The target is an antibiotic biosynthesis monooxygenase from Bacillales, or possibly one domain of it.

Target sequence: MESIVITAILKPKENMADQLLTELNKVLEASRAEAGCLNYVLHQSIEDDTFVLHETWKDKGALESHVASQHYQEYRANTADLVARREVFKLKTV

Starting binder, a nanobody: QVQLQESGGGLVQAGGSLRLSCAASGNVSDIDTMGWYRQAPGKEREFVAAITESGITNYADSVKGRFTISRDNAKNTVYLQMNSLKPEDTAVYYCASALSPYWGQGTQVTVSS

Predicted complex (target, then binder):
Amino acid sequence: MESIVITAILKPKENMADQLLTELNKVLEASRAEAGCLNYVLHQSIEDDTFVLHETWKDKGALESHVASQHYQEYRANTADLVARREVFKLKTV
Amino acid sequence: QVQLQESGGGLVQAGGSLRLSCAASGNVSDIDTMGWYRQAPGKEREFVAAITESGITNYADSVKGRFTISRDNAKNTVYLQMNSLKPEDTAVYYCASALSPYWGQGTQVTVSS
């Protein structure tokens, strides 16, 4: 069992959805370019401004490299004041 | 739930050094890559340094060569050694779990000229 699936749920603070989307698109573009990225998709709820990332990483090493990367770390810093709630699930496919 | 507690901040003159600590408690099995971030008054929070569970490190360009991140997994503690401090390093420093939603409360670092 090698691949790791990530689901991240981000509720923006009031009036911050456009700024959060900008940051999410930047990390999306950079993350998809990583060799260990098998899938990286951004969705927004049709009922509110909540965003959802669905990611698949080749293995634990690929996820570790992603999280250590400059683009991921900048994304975490740049979104710290934009997000009201953040949940992340590390998943395996069953 | 994980709680993160920063310590080690303070007032120091330019060129001086400080060592920050970030101790994790609670459900520490949720701890993954840990990072240090900082926020100066009126500015956005910015990345400073990160360290993975396996010890891989990354630094913002503004601190490379001056700051060193390390971790002691037995103590669930992450450290930031800050050398050659400059007035522009003045900020509240936060530790955070890079993948999970956990943030510390912050510790003030003030570098006087």

Numbering is sequential along each chain, with no antibody scheme. The target site spans a helical stretch from Lys60 to Asp81 and a strand from Ala84 to Lys90. The nanobody's CDR2 lies near target Glu64, its framework covers target Gln70 to Asp81, and its CDR3 reaches the strand.

All structures and effects here come from computation, with no experimental measurement. Each candidate mutates the incumbent, the best design so far, and is compared with it.

## Candidate 1: Tyr59Phe and Ser97Asp

In CDR2, Tyr59 grazes target Gln70, while Ser97 in CDR3 makes a backbone hydrogen bond to target Arg76. The pair is computed to be about neutral and is not kept. Both contacts persist, probably because neither needs the original side chain. A new salt bridge from binder Asp32 to target Lys90 brings no evident gain.

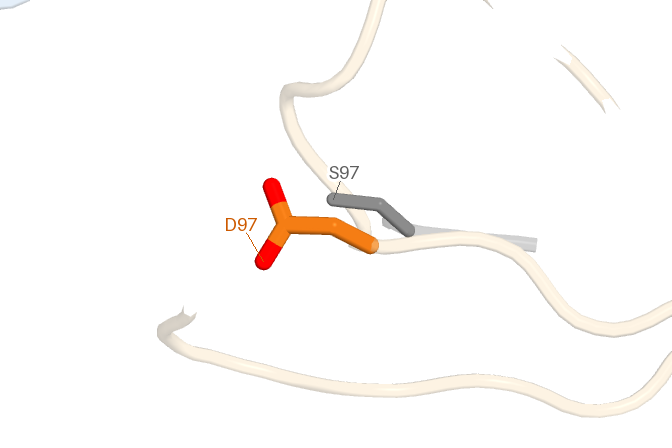
Ser97Asp, with no target residue near enough to draw; close-ups show old side chains in gray, new ones in orange and target residues in blue. These views use one predicted model apiece and draw its polar contacts as dashes; a bond that most other predictions lack is treated as absent in the text.

## Candidate 2: Ile56Arg and Ala98Ile

Ile56 in CDR2 brushes target Glu64, and the backbone of Ala98 in CDR3 hydrogen-bonds to target Tyr72 and Arg76. This candidate is a far poorer predicted binder and is dropped. It has no reliably modelled pose, so contacts cannot explain the loss or assign it to either mutation.

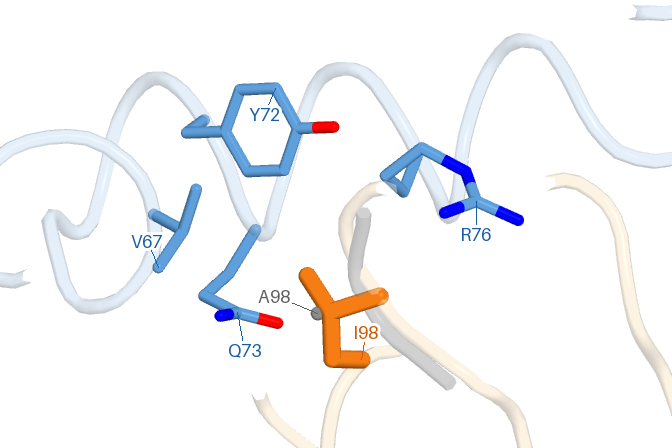
Ala98Ile with target Val67, Tyr72, Gln73 and Arg76.

## Candidate 3: Thr33Asp

Thr33 in CDR1 rests against target Val67. The mutation is computed to be unfavorable, and threonine stays. Asp33 still meets Val67 but brings a negative charge near target Glu64, a likely source of repulsion. Binder Ser100 also loses its backbone hydrogen bond to target Arg86.

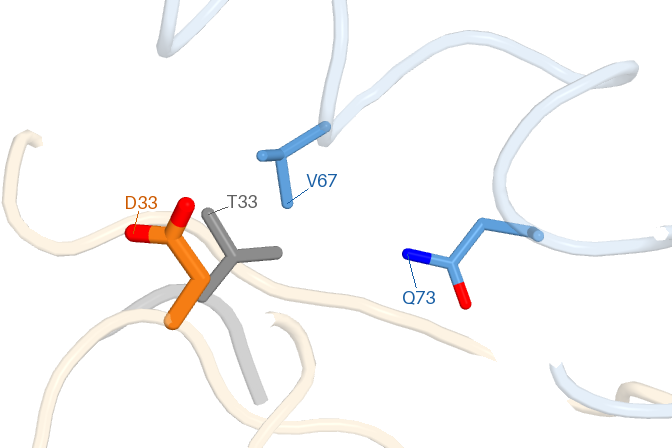
Thr33Asp with target Val67 and Gln73.

## Candidate 4: Thr33Asn and Ser54Asp

Thr33 contacts target Val67, and Ser54 in CDR2 hydrogen-bonds to target Glu64 through both backbone and side chain. The result is a poorer predicted binder, which is set aside. Asn33 keeps the Val67 contact. Asp54 retains the backbone bond and gains a salt bridge to target Lys60, but trades the side-chain bond for a like charge beside Glu64. That trade may be costly, though Asn33 could share the blame.

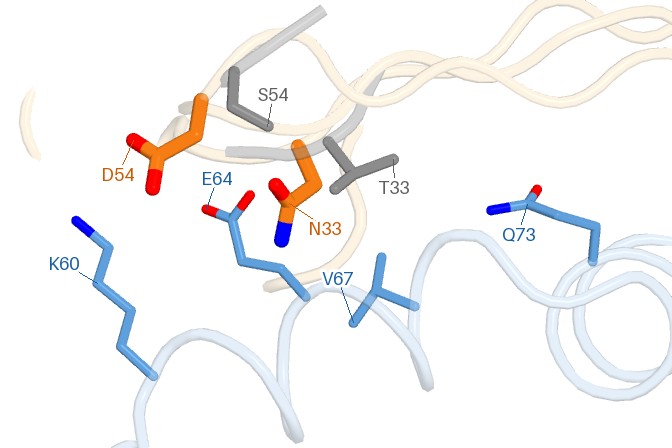
Ser54Asp and Thr33Asn with target Lys60, Glu64, Val67 and Gln73.

## Candidate 5: Leu99Pro and Ser100Ala

In CDR3, Leu99 leans on target Val88, and the Ser100 backbone bonds to target Arg76 and Arg86. Predicted binding is essentially unchanged, so the incumbent stands. Pro99 only skims target Leu63, Val67, Tyr72 and Val88, and Ala100 loses the hydrogen bonds. Binder Pro101 now packs against Val88, perhaps compensating.

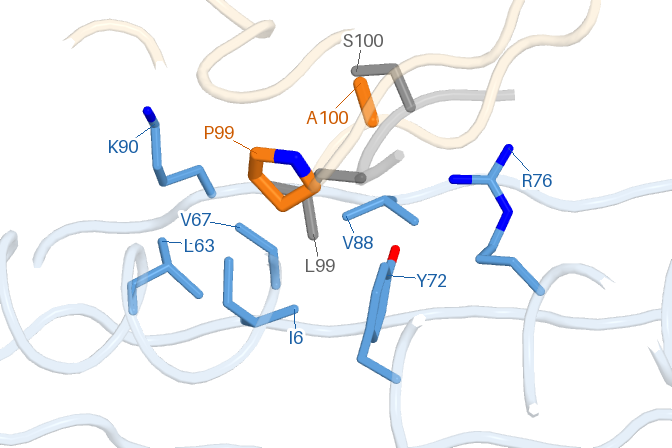
Leu99Pro and Ser100Ala with target Leu63, Val67, Tyr72, Arg76 and Val88.

## Candidate 6: Leu99Phe

The packing partner of Leu99 is target Val88. With phenylalanine, the design is a better predicted binder and becomes the incumbent. The ring reaches target Leu63 and Val67 as well as Val88. Covering more of this hydrophobic patch between helix and strand seems to outweigh the loss of the backbone bond from binder Ser100 to target Arg86.

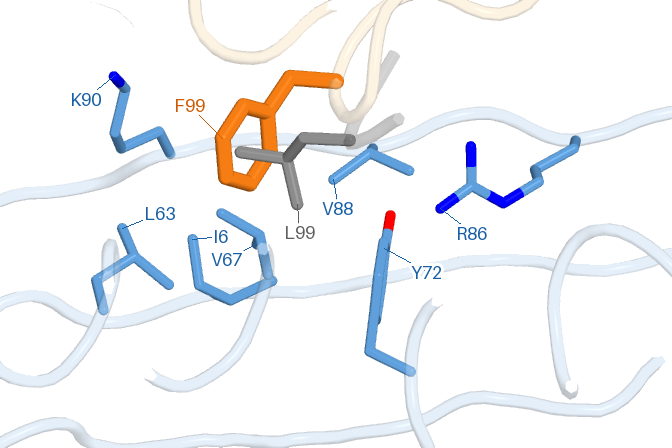
Leu99Phe with target Leu63, Val67, Tyr72 and Val88.

## Candidate 7: Thr33Ala and Ala98Leu

Thr33 touches target Val67. Ala98 sits against target Tyr72, with backbone bonds to Tyr72, Arg76 and Arg86. Together the mutations are computed to make little difference, and neither is adopted. Ala33 still touches Val67. Leu98 packs against Val67, Tyr72 and Val88 but keeps only the Arg86 bond, while binder Ser100 regains its own bond to Arg86. Gains and losses may cancel.

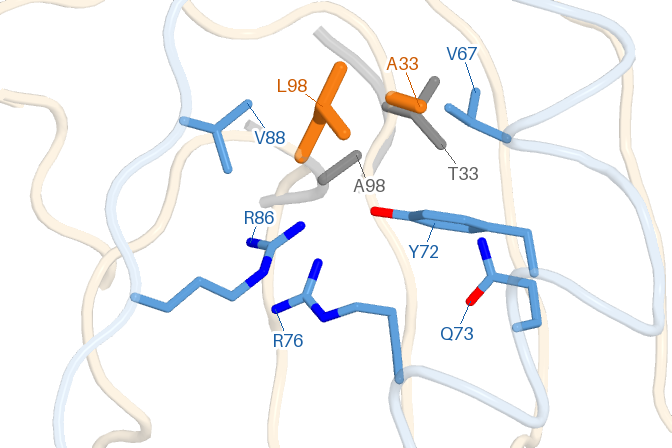
Ala98Leu and Thr33Ala with target Val67, Tyr72, Arg76, Arg86 and Val88.

## Candidate 8: Asp32Glu

In the incumbent, Asp32 of CDR1 forms a salt bridge with target Lys90. Lengthening it leaves predicted binding about level, and aspartate stays. Glu32 makes the same bridge, suggesting that either acid can serve here.

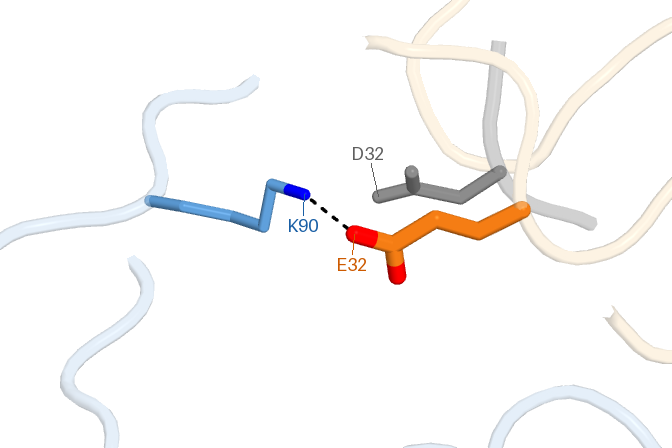
Asp32Glu with target Lys90.

## Candidate 9: Phe99Val

Phe99 spans target Leu63, Val67 and Val88. Valine is computed to be strongly unfavorable and is rejected. It contacts only Val88, probably being too short to cover the patch. Leucine had that same lone partner, so the contacts do not fully explain the size of the drop.

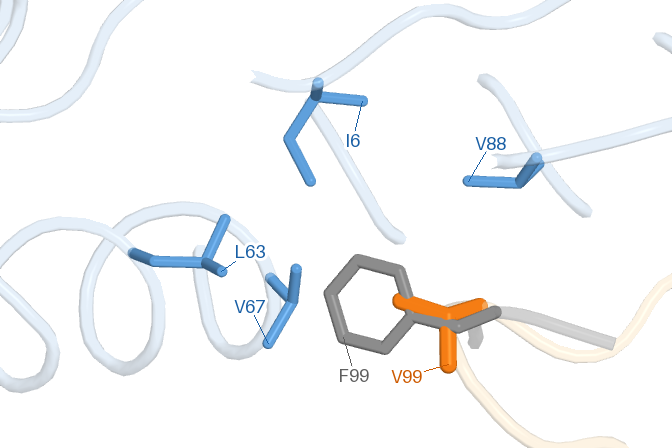
Phe99Val with target Ile6, Leu63, Val67 and Val88.

## Candidate 10: Ile56Leu

Ile56 makes only glancing contact with target Glu64 and Ala68. The candidate is a comparable predicted binder and does not displace the incumbent. Leu56 settles against Ala68, but this small hydrophobic contact apparently adds little by itself.

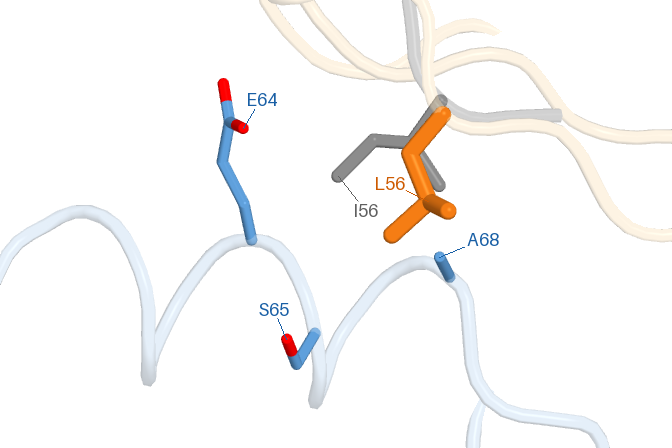
Ile56Leu with target Glu64, Ser65 and Ala68.

## Candidate 11: Thr52Tyr

Thr52 in CDR2 lies against target Glu64 and Ala68. Tyrosine gives a poorer predicted binder and is not retained. It adds packing with target Val67 and a hydrogen bond to target Gln73, but binder Thr33 and Ala50 lose their respective contacts with those same residues. The large ring seems to crowd out its neighbours.

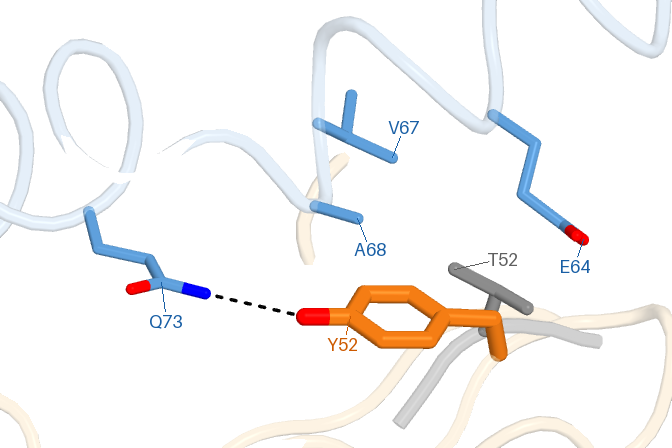
Thr52Tyr with target Glu64, Val67, Ala68 and Gln73.

## Candidate 12: Ser54Pro

Ser54 holds target Glu64 through backbone and side-chain hydrogen bonds. The mutation is computed to be highly unfavorable, so serine remains. Pro54 hardly contacts Glu64, and binder Thr52 loses its packing there too. Proline has neither a backbone NH nor a hydroxyl to donate, which likely explains the loss.

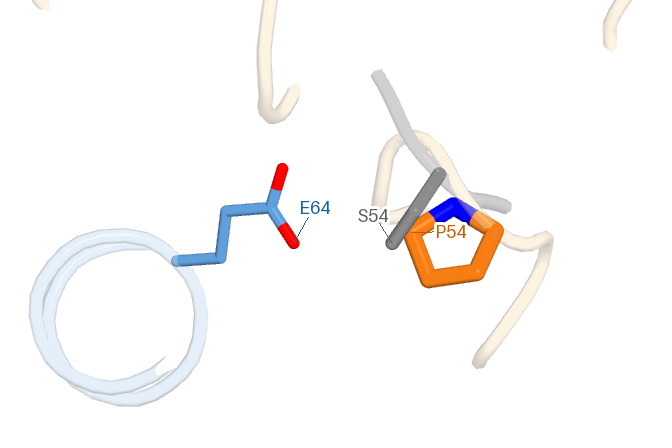
Ser54Pro with target Glu64.

## Candidate 13: Ile56Leu and Ala98Leu

Ile56 grazes target Glu64 and Ala68, while Ala98 packs against target Tyr72 and makes backbone bonds to Tyr72, Arg76 and Arg86. The combination is computed to be favorable, and both mutations join Phe99 in the new incumbent. Leu56 rests on Ala68. Leu98 meets target Val67 and keeps the Arg86 bond, and binder Ser100 bonds to Arg86 again. Leu56 alone and Leu98 with Ala33 were both neutral, so the gain may need both hydrophobic contacts, or Ala33 may have masked a benefit of Leu98.

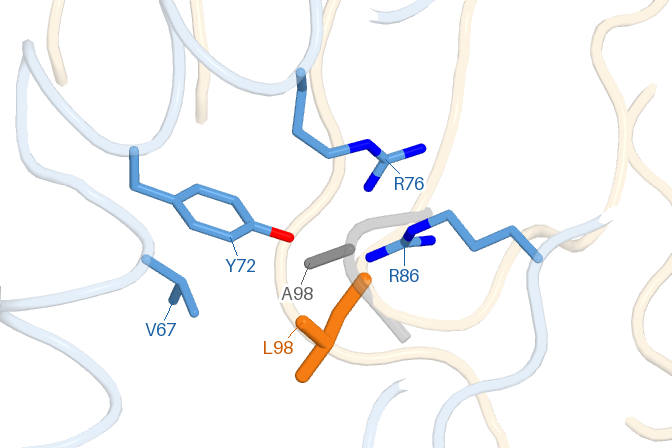
Ala98Leu with target Val67, Tyr72, Arg76 and Arg86.

## Candidate 14: Ser100Met

Ser100 makes a backbone hydrogen bond to target Arg86. The methionine variant is a poorer predicted binder and is discarded. Met100 loses that bond and only brushes target Arg76 and Arg86. Earlier candidates lost the bond without a net penalty, so methionine's bulk may also matter.

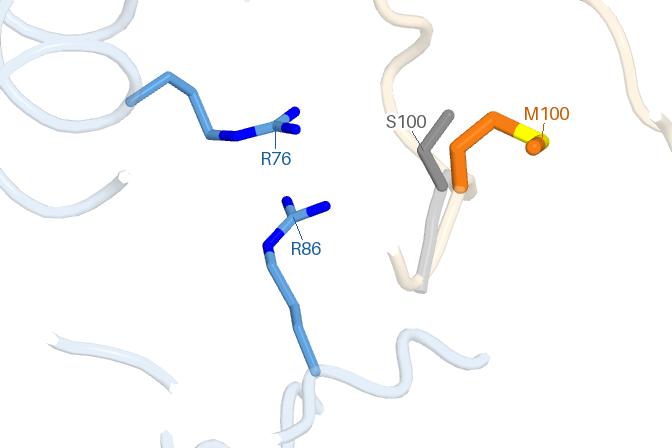
Ser100Met with target Arg76 and Arg86.

## Candidate 15: Tyr102Gly

Tyr102 in CDR3 lightly touches target Ala84 and Arg85. Removing its side chain is computed to be roughly neutral, and the incumbent is unchanged. Gly102 has no stable target contact, while binder Pro101 gains a backbone-to-backbone hydrogen bond with target Arg86. The ring probably contributes little.

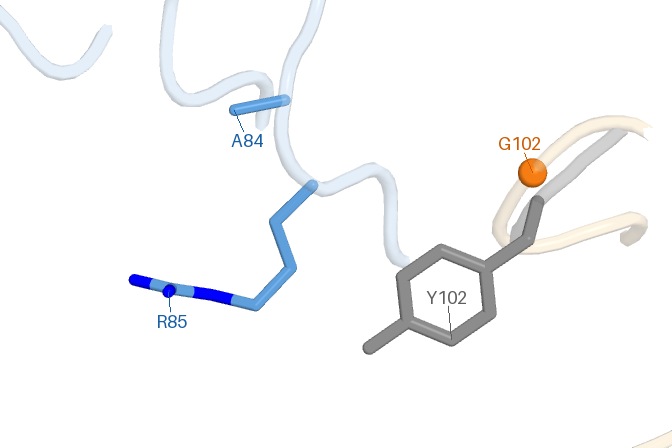
Tyr102Gly with target Ala84 and Arg85.

## Candidate 16: Asp32Glu and Phe99Leu

Asp32 pairs with target Lys90, and Phe99 now packs against target Val88 and Lys90. The double mutant is a much poorer predicted binder and is not kept. Glu32 loses the salt bridge. Leu99 contacts target Val67, Val88 and Lys90 and makes a backbone bond to Arg86, and Leu98 gains backbone bonds too. However, binder Phe47, Ala50 and Thr52 lose packing with target Gln70, Gln73 and Ala68, respectively, suggesting a shifted pose. Candidates 6 and 8 point to losing the ring as the likelier cause, though neither mutation is isolated in this background.

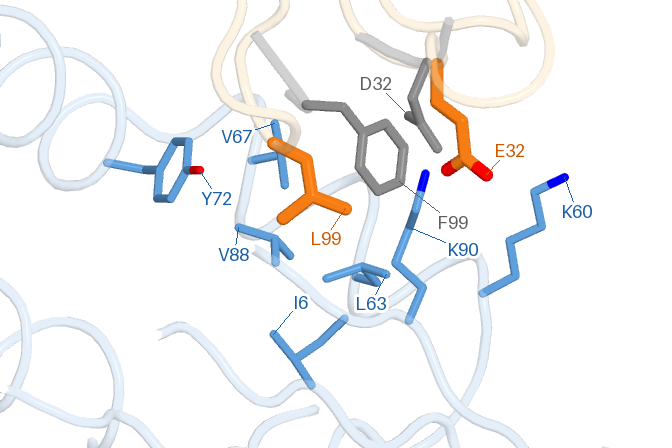
Phe99Leu and Asp32Glu, with the old binder overlaid on the new pose, beside target Leu63, Val67, Val88 and Lys90.

## The final design

Candidate 13 is the best overall, carrying Ile56Leu, Ala98Leu and Leu99Phe. It is a far better predicted binder than the starting nanobody, with a confidently modelled interface.

Final sequence: QVQLQESGGGLVQAGGSLRLSCAASGNVSDIDTMGWYRQAPGKEREFVAAITESGLTNYADSVKGRFTISRDNAKNTVYLQMNSLKPEDTAVYYCASLFSPYWGQGTQVTVSS

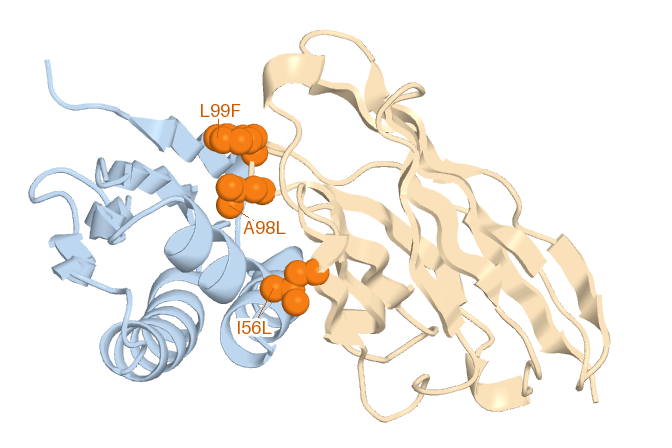
The final complex, with the target pale blue, the binder pale orange and side chains that differ from the start as orange spheres.

## What this target wants

The predictions favor hydrophobic cover of target Val67, Ala68 and Val88: phenylalanine at binder position 99, with leucines at 56 and 98 together. Near target Glu64, they favor the compact Thr52 and the hydrogen-bonding Ser54. Position 100 suits a small residue, with backbone groups at 97, 98 and 100 engaging target Arg76 and Arg86.

Salt bridges link binder Asp32 to target Lys90 and binder Glu53 to target Lys60. Framework residues Tyr37, Gln39, Arg45, Phe47 and Trp103 support the interface from target Gln70 to Asp81, although they and Glu53 were never varied. Positions 59 and 102 appear tolerant.

The predictions argue against aspartate at 33, tyrosine at 52, proline at 54, methionine at 100 and smaller aliphatic replacements for Phe99. The pairs Arg56 with Ile98 and Asn33 with Asp54 are also disfavored.